User: The target is a DNA-binding protein from Clostridium.

Target sequence: MSKSTIVYKTREVAEMTKKPVATITNEIRKGNIKATKVGKEYLIPQIELYRFLGIETTPQDMDRELYIKDLENKIRVYEFKIKSLKNAIESVENVLRY

Starting nanobody, numbered sequentially along the chain: QVQLVESGGGLVQAGGSLRLSCAASGFAVSDANTYWYRQAPGKEREWVAAIYRVWGYTRYADSVKGRFTISRDNAKNTVYLQMNSLKPEDTAVYYCNVRYKNPSGRKEEYWGQGTQVTVSA

A model of the two together, with the target as the first chain:
């Protein structure tokens, strides 16, 4: 299961968008499309391509987006718990110092 | 004022074709993502097709791929949905939806009132 790691080469993006490869590489160089250079090729994550194209939500992606949102909420809760524990540890240390 | 006017719906026999139009005013369709949705009686609204601001990139629901084509005419400020090889299950009210960022940077969303498409067996 590697849905979050779907990547495209510039040629593949050019075919999908019906644009010349040079147009794709120019947008990468401008910083408008985030890509990773591996050797002499750019690898464009699907997430970055969709962000560039303005693809926010479709019915096909809705269940995936809801799952991601749920995970993000869980992460926020854990971050709060970690911060709370750190503060509690600091309080105990302050009381116990020499 | 932003307005969306859908047209082109009607009654057609199975296997026939219709072309829906979504004429926009108050913004340029080239600045927006435009979507077609449909809703059959007793069913939830479902996405049909999209044309995106960037490069006019298009996407389609699996149920309509190869039969429907979304397109954009910037000079007429209109988005079209060409529907070919129509089936009775395509019967629905079809809605145009636009999403765009206005000049102040706020995201805006608008819906048309819908146009009825009826495909008889």

Advisor: All structures and changes in binding described here come from computation, not from laboratory measurement.

User: What does Arg59Trp/Asn97Leu do to the nanobody?

Advisor: The modelled interaction gets much stronger, and this candidate becomes the parent sequence. In CDR2, Arg59 lies against target Ile55 and forms a salt bridge with target Asp61. Tryptophan gives up the bridge but covers target Tyr50, Ile55, Thr58 and Pro59, a largely nonpolar patch suited to a broad ring. In CDR3, Leu97 grazes target Met62, whereas asparagine has no lasting contact. The pose also shifts, bringing binder Tyr35 to target Met62 and binder Tyr37 to target Asp63 and Leu66. Trp59 looks like the larger contributor, though neither change is tested alone.

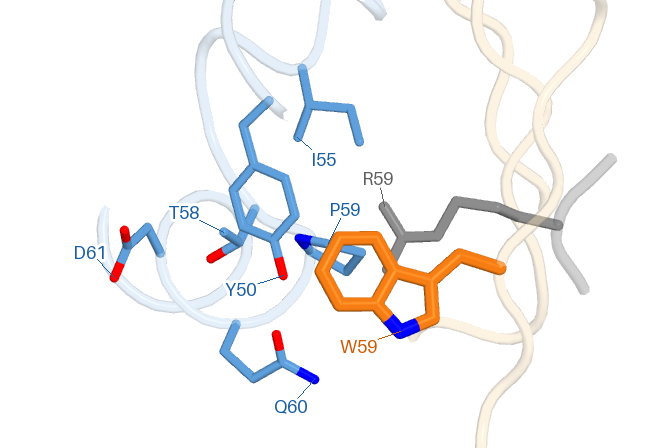
Arg59Trp near target Tyr50, Ile55, Pro59 and Asp61, with the old side chain gray, the new one orange and target residues blue. Only one of the repeated predictions is pictured each time, with dashes for its possible hydrogen bonds; the description keeps to bonds found in a majority of the models.

User: How about Tyr35Glu/Tyr52Arg?

Advisor: It is predicted to be very damaging, and no reliable pose emerges. In the parent, Tyr35 in CDR1 rests on target Met62 and Tyr52 in CDR2 on target Ile55. Charged groups are probably poor replacements for rings beside these hydrophobic side chains.

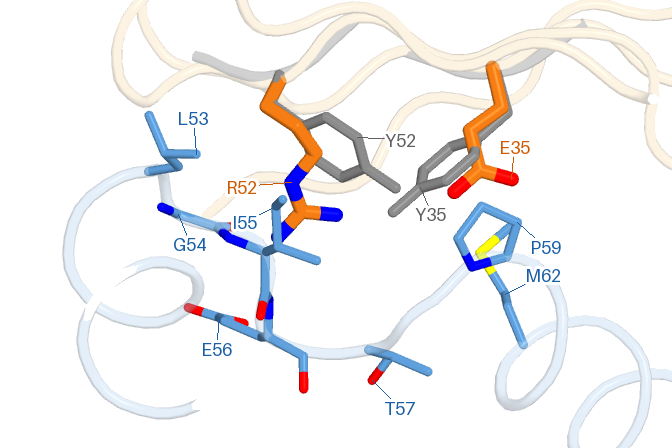
Tyr35Glu/Tyr52Arg overlaid on the parent pose near target Ile55 and Met62.

User: And Asn33Ser/Trp55Thr?

Advisor: This is a far poorer predicted binder, with no dependable placement on the target. The parent's Asn33, in CDR1, hydrogen-bonds to the backbone of target Gly54, while its Trp55, in CDR2, spans target Thr17, Lys19, Thr23, Ile24, Glu27 and Phe52. Threonine could cover little of that surface, and serine may be too short for the bond.

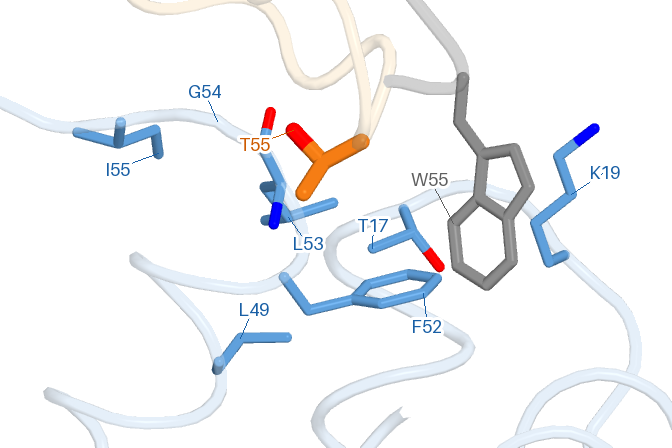
Trp55Thr overlaid on the parent pose beside target Thr17, Lys19 and Phe52.

User: What happens with Tyr35Val/Val54Trp/Leu97Ser?

Advisor: The candidate is predicted to bind much worse, and its pose is uncertain. Binder Val54 in CDR2 sits against target Phe52 and Leu53, where tryptophan may not fit. The other two changes shrink side chains that reach target Met62.

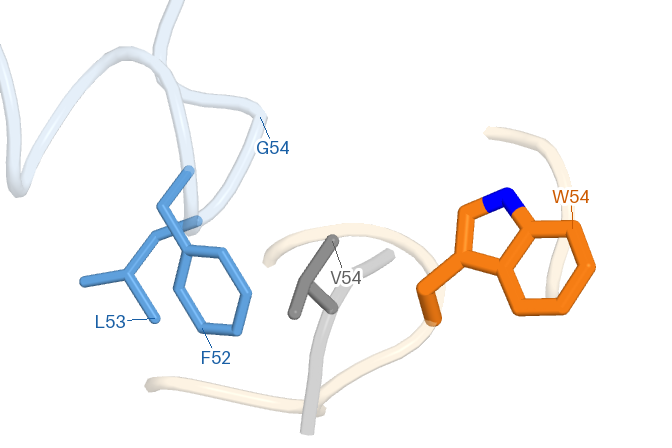
Val54Trp superimposed on the parent pose by target Phe52, Leu53 and Gly54.

User: What about Val54Ala/Trp55Phe/Leu97Asn?

Advisor: These changes are predicted to destabilize the complex severely, leaving no trustworthy pose. Alanine and phenylalanine both offer less nonpolar surface around target Phe52, which may loosen the grip of CDR2. The return to Asn97 also removes a leucine that lightly touches target Met62.

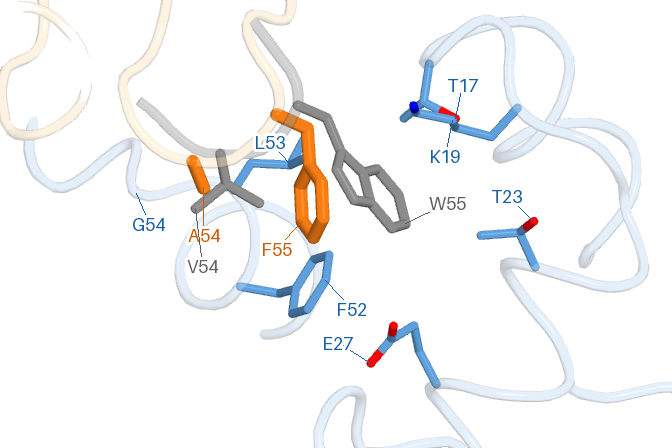
Val54Ala/Trp55Phe placed on the parent pose near target Lys19, Glu27, Phe52 and Leu53.

User: How does Arg99Asn/Glu109Asp in CDR3 fare?

Advisor: The modelled interaction gets weaker. Binder Arg99 pairs with target Glu65, and binder Glu109 with target Lys69, and both salt bridges disappear. Asn99 still meets target Met62, which Asp109 only brushes. Binder Tyr35 and Tyr52 gain hydrogen bonds to the backbone of target Thr57, and binder Arg53 pairs with target Glu56, but these apparently do not compensate.

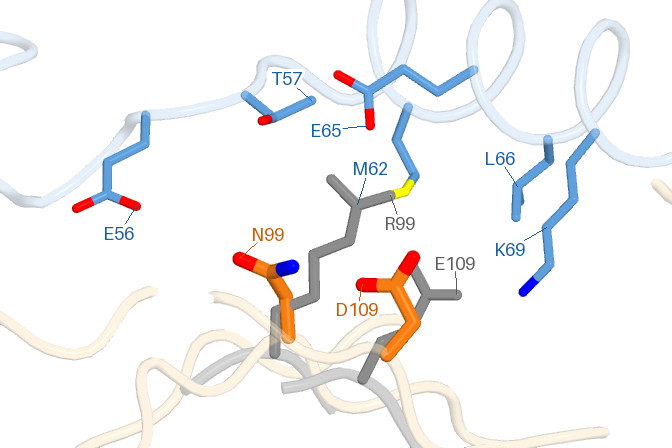
Arg99Asn/Glu109Asp with target Met62, Glu65 and Lys69.

User: What is the effect of Tyr35Leu/Arg99Tyr?

Advisor: It is predicted to be highly damaging, with no convincing arrangement of the two chains. Both original binder residues contact target Met62. Leucine lacks the flat face of Tyr35, and tyrosine cannot replace the charge that Arg99 offers target Glu65. Either loss could matter.

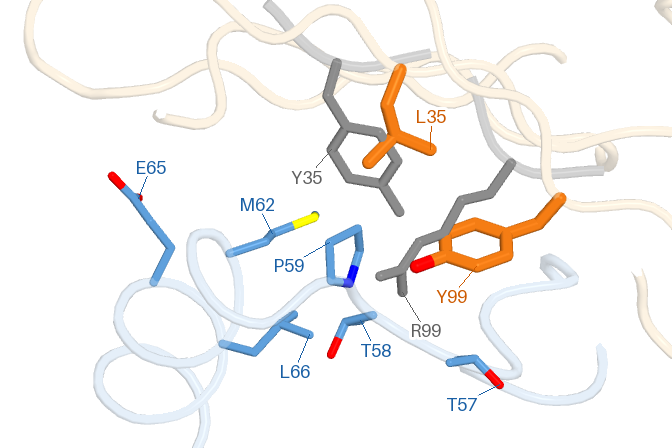
Tyr35Leu/Arg99Tyr near target Thr57, Met62 and Glu65.

User: And Tyr35Leu/Tyr52Leu/Val54Asn?

Advisor: Predicted binding is much worse, and the pose is unresolved. The binder loses the rings that meet target Met62 and Ile55, and gains a polar amide where valine meets target Phe52 and Leu53. Shape may matter as well as hydrophobicity, but the three effects cannot be separated.

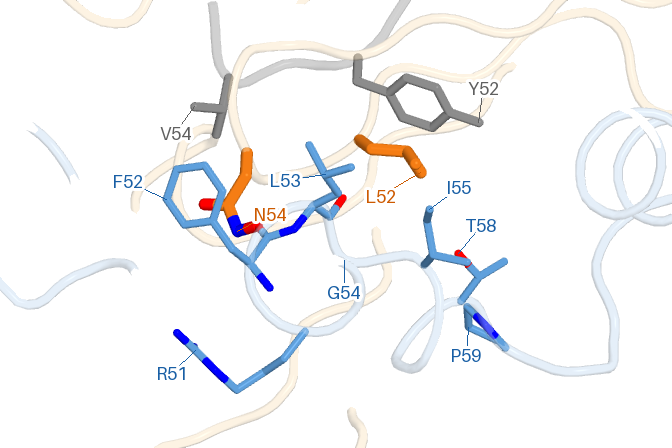
Tyr52Leu/Val54Asn beside target Phe52, Leu53 and Ile55.

User: What comes of Tyr35His/Tyr52Arg/Trp59Val?

Advisor: The result is a much poorer predicted binder that finds no reliable pose. In the parent, Tyr52 and Trp59 both contact target Ile55, so a charge at one and a small side chain at the other plausibly undo that cluster. Histidine also offers target Met62 a smaller, more polar ring.

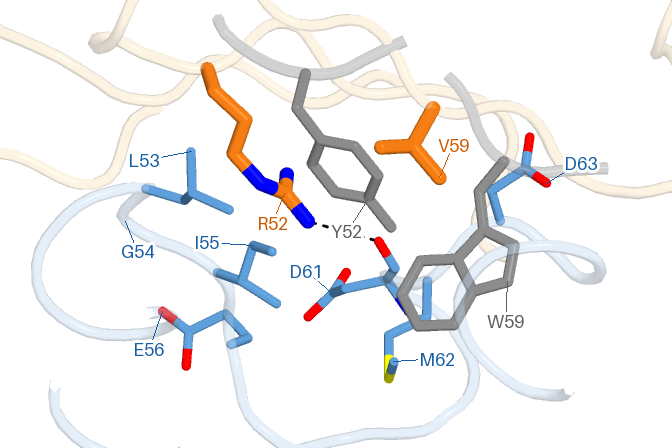
Tyr52Arg/Trp59Val with target Gly54, Ile55, Asp61 and Met62.

User: How about Arg53Thr/Arg99Lys/Glu109Val?

Advisor: This combination is predicted to be advantageous and becomes the parent sequence. Lys99 keeps arginine's contact with target Met62 and its salt bridge to target Glu65, and adds a hydrogen bond to target Thr57. Val109 trades the bridge to target Lys69 for nonpolar contact with Met62. Thr53 in CDR2, like the arginine, only skims target Leu53 and Gly54.

Binder Tyr35 and Tyr52 also bond to the backbone of target Thr57, but they do so with Arg99Asn/Glu109Asp too. Keeping the positive charge at 99 while covering more of the methionine seems a better explanation.

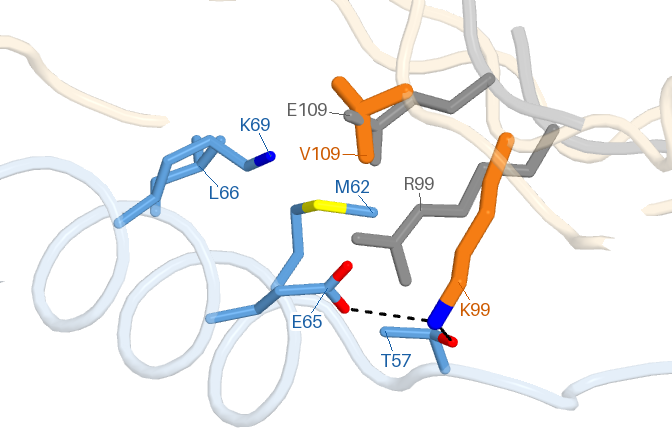
Arg99Lys/Glu109Val among target Thr57, Met62, Glu65 and Lys69.

User: What does Tyr52Ser/Val54Pro do?

Advisor: It is predicted to destabilize the complex greatly, and no pose is dependable. Serine is too short to mimic Tyr52 against target Ile55 and the Thr57 backbone. The parent's Val54 makes a backbone-to-backbone hydrogen bond with target Leu53, which proline may disrupt because it has no amide hydrogen and constrains the loop.

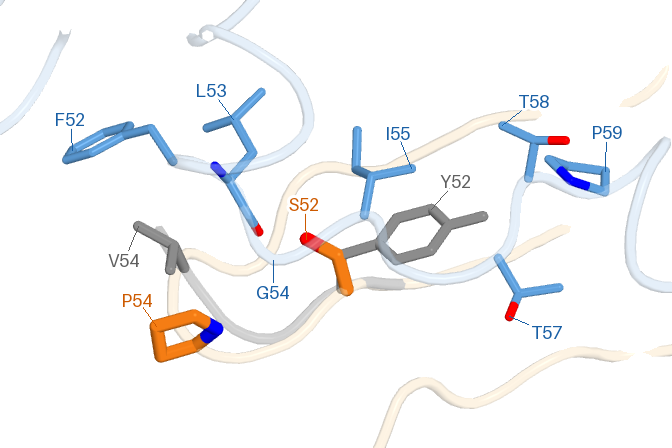
Tyr52Ser/Val54Pro overlaid on the parent pose near target Leu53, Ile55 and Thr57.

User: And Val54Leu/Trp59Ile?

Advisor: The modelled interaction gets far weaker. Leu54 still meets target Phe52 and Leu53 but loses the backbone hydrogen bond. Ile59 retains only target Pro59, letting go of Tyr50, Ile55 and Thr58, which suggests that this patch needs breadth as well as hydrophobicity. New contacts from binder Lys99 to target Thr57 and binder Trp111 to target Lys69 do not make up the difference.

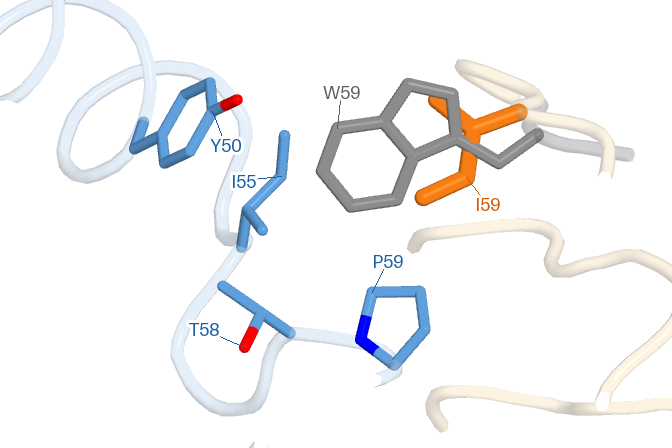
Trp59Ile facing target Tyr50, Ile55, Thr58 and Pro59.

User: What about Asn33Lys/Tyr52Gln/Val109Leu?

Advisor: This candidate is predicted to bind far worse and has no credible pose. The parent's Asn33 and Tyr52 hold the target backbone at Gly54 and Thr57, and longer or more flexible polar side chains may miss that geometry. Leu109 is a milder change beside target Met62, and its own effect is unknown.

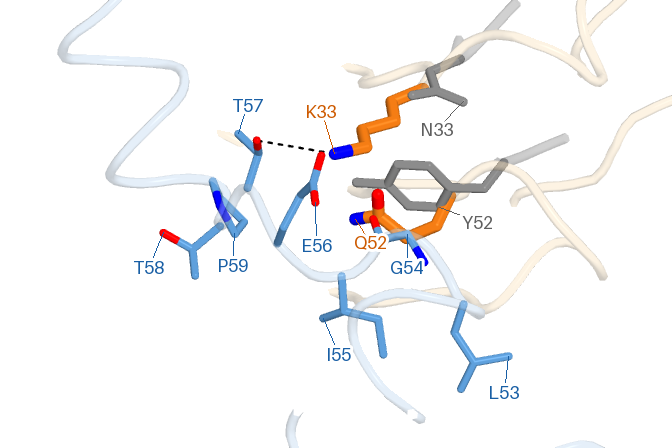
Asn33Lys/Tyr52Gln along target Gly54, Ile55, Glu56 and Thr57.

User: How does Val54Tyr/Trp59Phe/Lys107Asn fare?

Advisor: A large weakening of the modelled interaction follows, with the pose left in doubt. Tyrosine may crowd target Phe52 and Leu53, and phenylalanine offers less surface than Trp59. Asparagine also removes the charge with which Lys107, in CDR3, pairs with target Glu56.

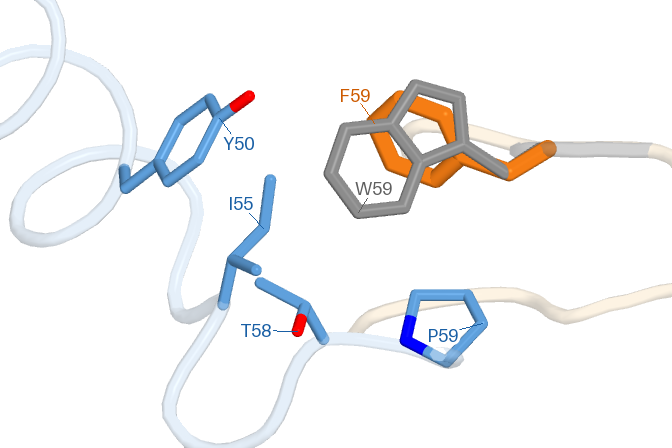
Trp59Phe superimposed on the parent pose by target Tyr50, Ile55, Thr58 and Pro59.

User: And Thr53Val/Tyr57Ala/Trp59Ile?

Advisor: These changes are predicted to be very damaging. Binder Tyr57 in CDR2 lies across target Met16, Thr17, Leu53 and Ile55, whereas alanine keeps no steady contact. Ile59 again reaches only target Pro59, and Val53 loses threonine's faint contacts. Binder Val54 also loses its backbone bond to target Leu53, and Lys99 leaves target Met62. Despite some new contacts from binder Tyr37 and Lys99, removing two large rings probably costs too much.

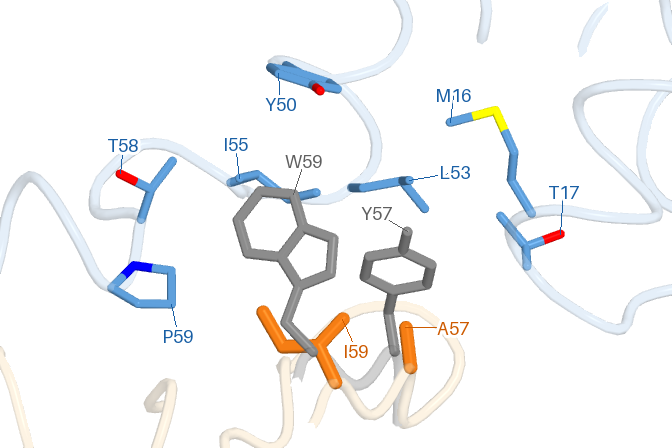
Tyr57Ala/Trp59Ile with target Met16, Leu53, Ile55 and Pro59.

User: What happens with Thr53Arg/Trp55Phe/Lys99Arg?

Advisor: The candidate is a much poorer predicted binder. Arg53 gains a salt bridge to target Glu56, and Arg99 preserves lysine's contacts. Phe55 stays on target Thr17, Lys19, Thr23 and Phe52 and picks up Leu53, but no longer reaches Ile24 or Glu27. The smaller ring is a plausible cause, although the arginines may also undo some of the earlier gain.

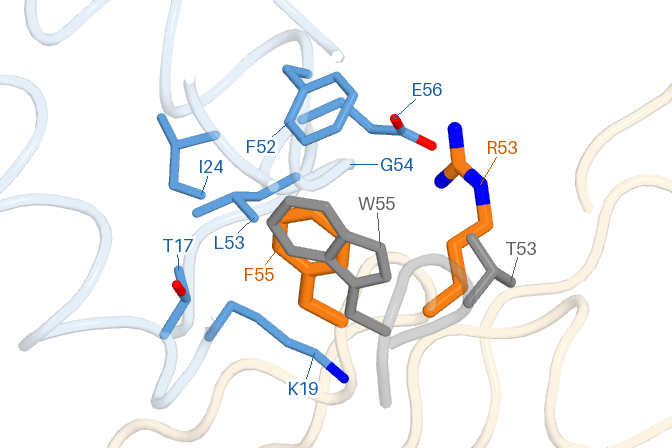
Thr53Arg/Trp55Phe near target Lys19, Ile24, Phe52 and Glu56.

User: What about Tyr35Phe/Tyr57Phe?

Advisor: The pair is predicted to stabilize the complex and is carried forward as the parent sequence. Phe57 keeps the contacts with target Met16, Thr17, Leu53 and Ile55, so its hydroxyl seems unnecessary on this mostly nonpolar surface. Phe35 stays on target Met62 and lies against target Thr57 instead of bonding to its backbone. Binder Lys99 also loses its bond to Thr57, while binder Asn33 gains bonds to the backbone of target Glu56 and Thr57. The benefit may come from keeping both rings while the hydrogen bonds rearrange.

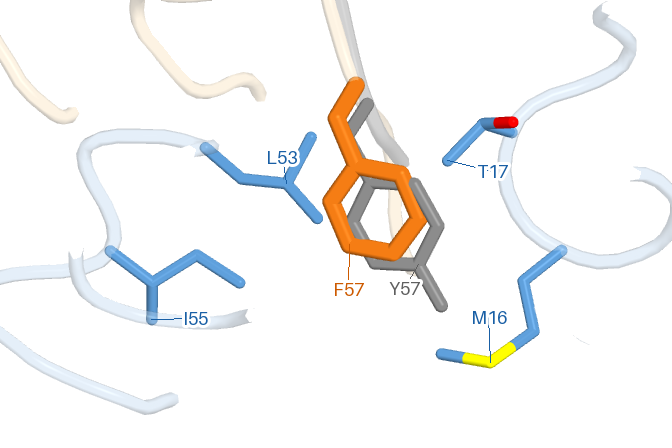
Tyr57Phe against target Met16, Thr17, Leu53 and Ile55.

User: And Trp59Phe/Leu97Trp/Val109Trp?

Advisor: It is predicted to bind much worse. Phe59 loses target Thr58. Trp97 adds target Met62 to leucine's contact with Leu66. Trp109 keeps target Met62 and Glu65, hydrogen-bonds to the latter, and exchanges Lys69 for Thr57. Binder Asn33 meanwhile loses its bonds to target Glu56 and Thr57. The added bulk may push the binder out of register, though the contacts do not clearly explain so large a drop.

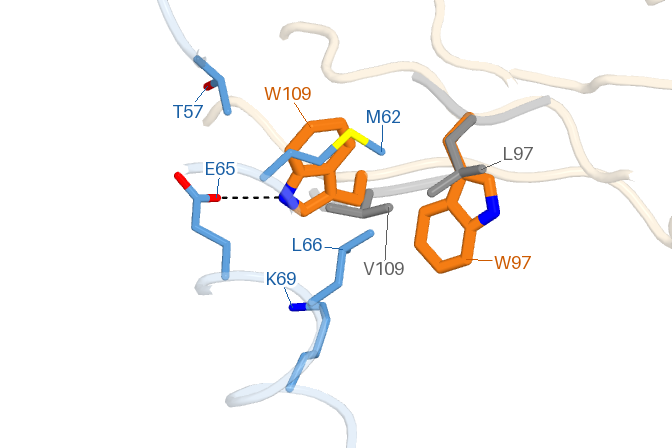
Leu97Trp/Val109Trp beside target Met62, Glu65, Leu66 and Lys69.

User: What does Asn33Tyr/Val54Trp do?

Advisor: The modelled interaction gets much weaker, and no reliable pose remains. Tyrosine is unlikely to reproduce the bonds from Asn33 to the backbone of target Gly54, Glu56 and Thr57. Tryptophan may again be too bulky beside target Phe52 and Leu53.

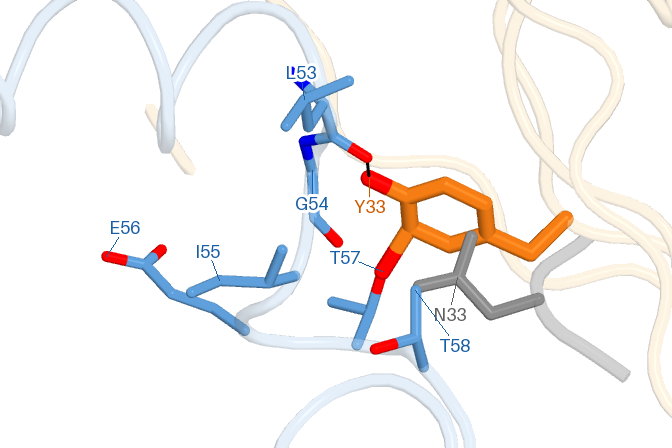
Asn33Tyr next to target Gly54, Glu56 and Thr57.

User: Which design comes out best, and what does this target want from a binder?

Advisor: The best carries Tyr35Phe/Arg53Thr/Tyr57Phe/Arg59Trp/Asn97Leu/Arg99Lys/Glu109Val. It is a far better predicted binder than the starting nanobody, and its interface is modelled with confidence.

Final sequence: QVQLVESGGGLVQAGGSLRLSCAASGFAVSDANTFWYRQAPGKEREWVAAIYTVWGFTWYADSVKGRFTISRDNAKNTVYLQMNSLKPEDTAVYYCLVKYKNPSGRKEVYWGQGTQVTVSA

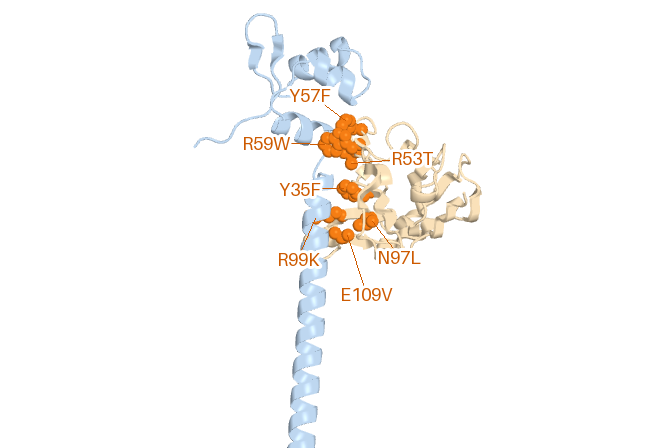
The whole final complex, with the target pale blue, the binder pale orange and the side chains that differ from the start as orange spheres.

The predictions favor an aromatic CDR2. Binder Trp55 covers the surface from target Thr17 to Glu27 along with Phe52, Phe57 meets target Met16, Leu53 and Ile55, and Trp59 spans target Tyr50, Ile55, Thr58 and Pro59. Among them, compact Val54 fits against target Phe52 and Leu53.

The exposed backbone from target Gly54 to Thr57 appears to want precisely placed hydrogen-bond partners, supplied by binder Asn33 and Tyr52. Around target Met62 and Leu66, the predictions favor a ring at binder position 35 and moderate aliphatic side chains at 97 and 109, supported by framework Tyr37 and Trp111. Positive residues complete the interface: binder Lys99 pairs with target Glu65, Lys107 with Glu56, and framework Arg45 with Asp70.

They disfavor candidates that shrink either CDR2 tryptophan, replace Asn33, Tyr52 or Val54, drop the charge at 99, or put tryptophans at 97 and 109. Because every candidate combines several changes, these preferences are inferences from patterns and not isolated effects.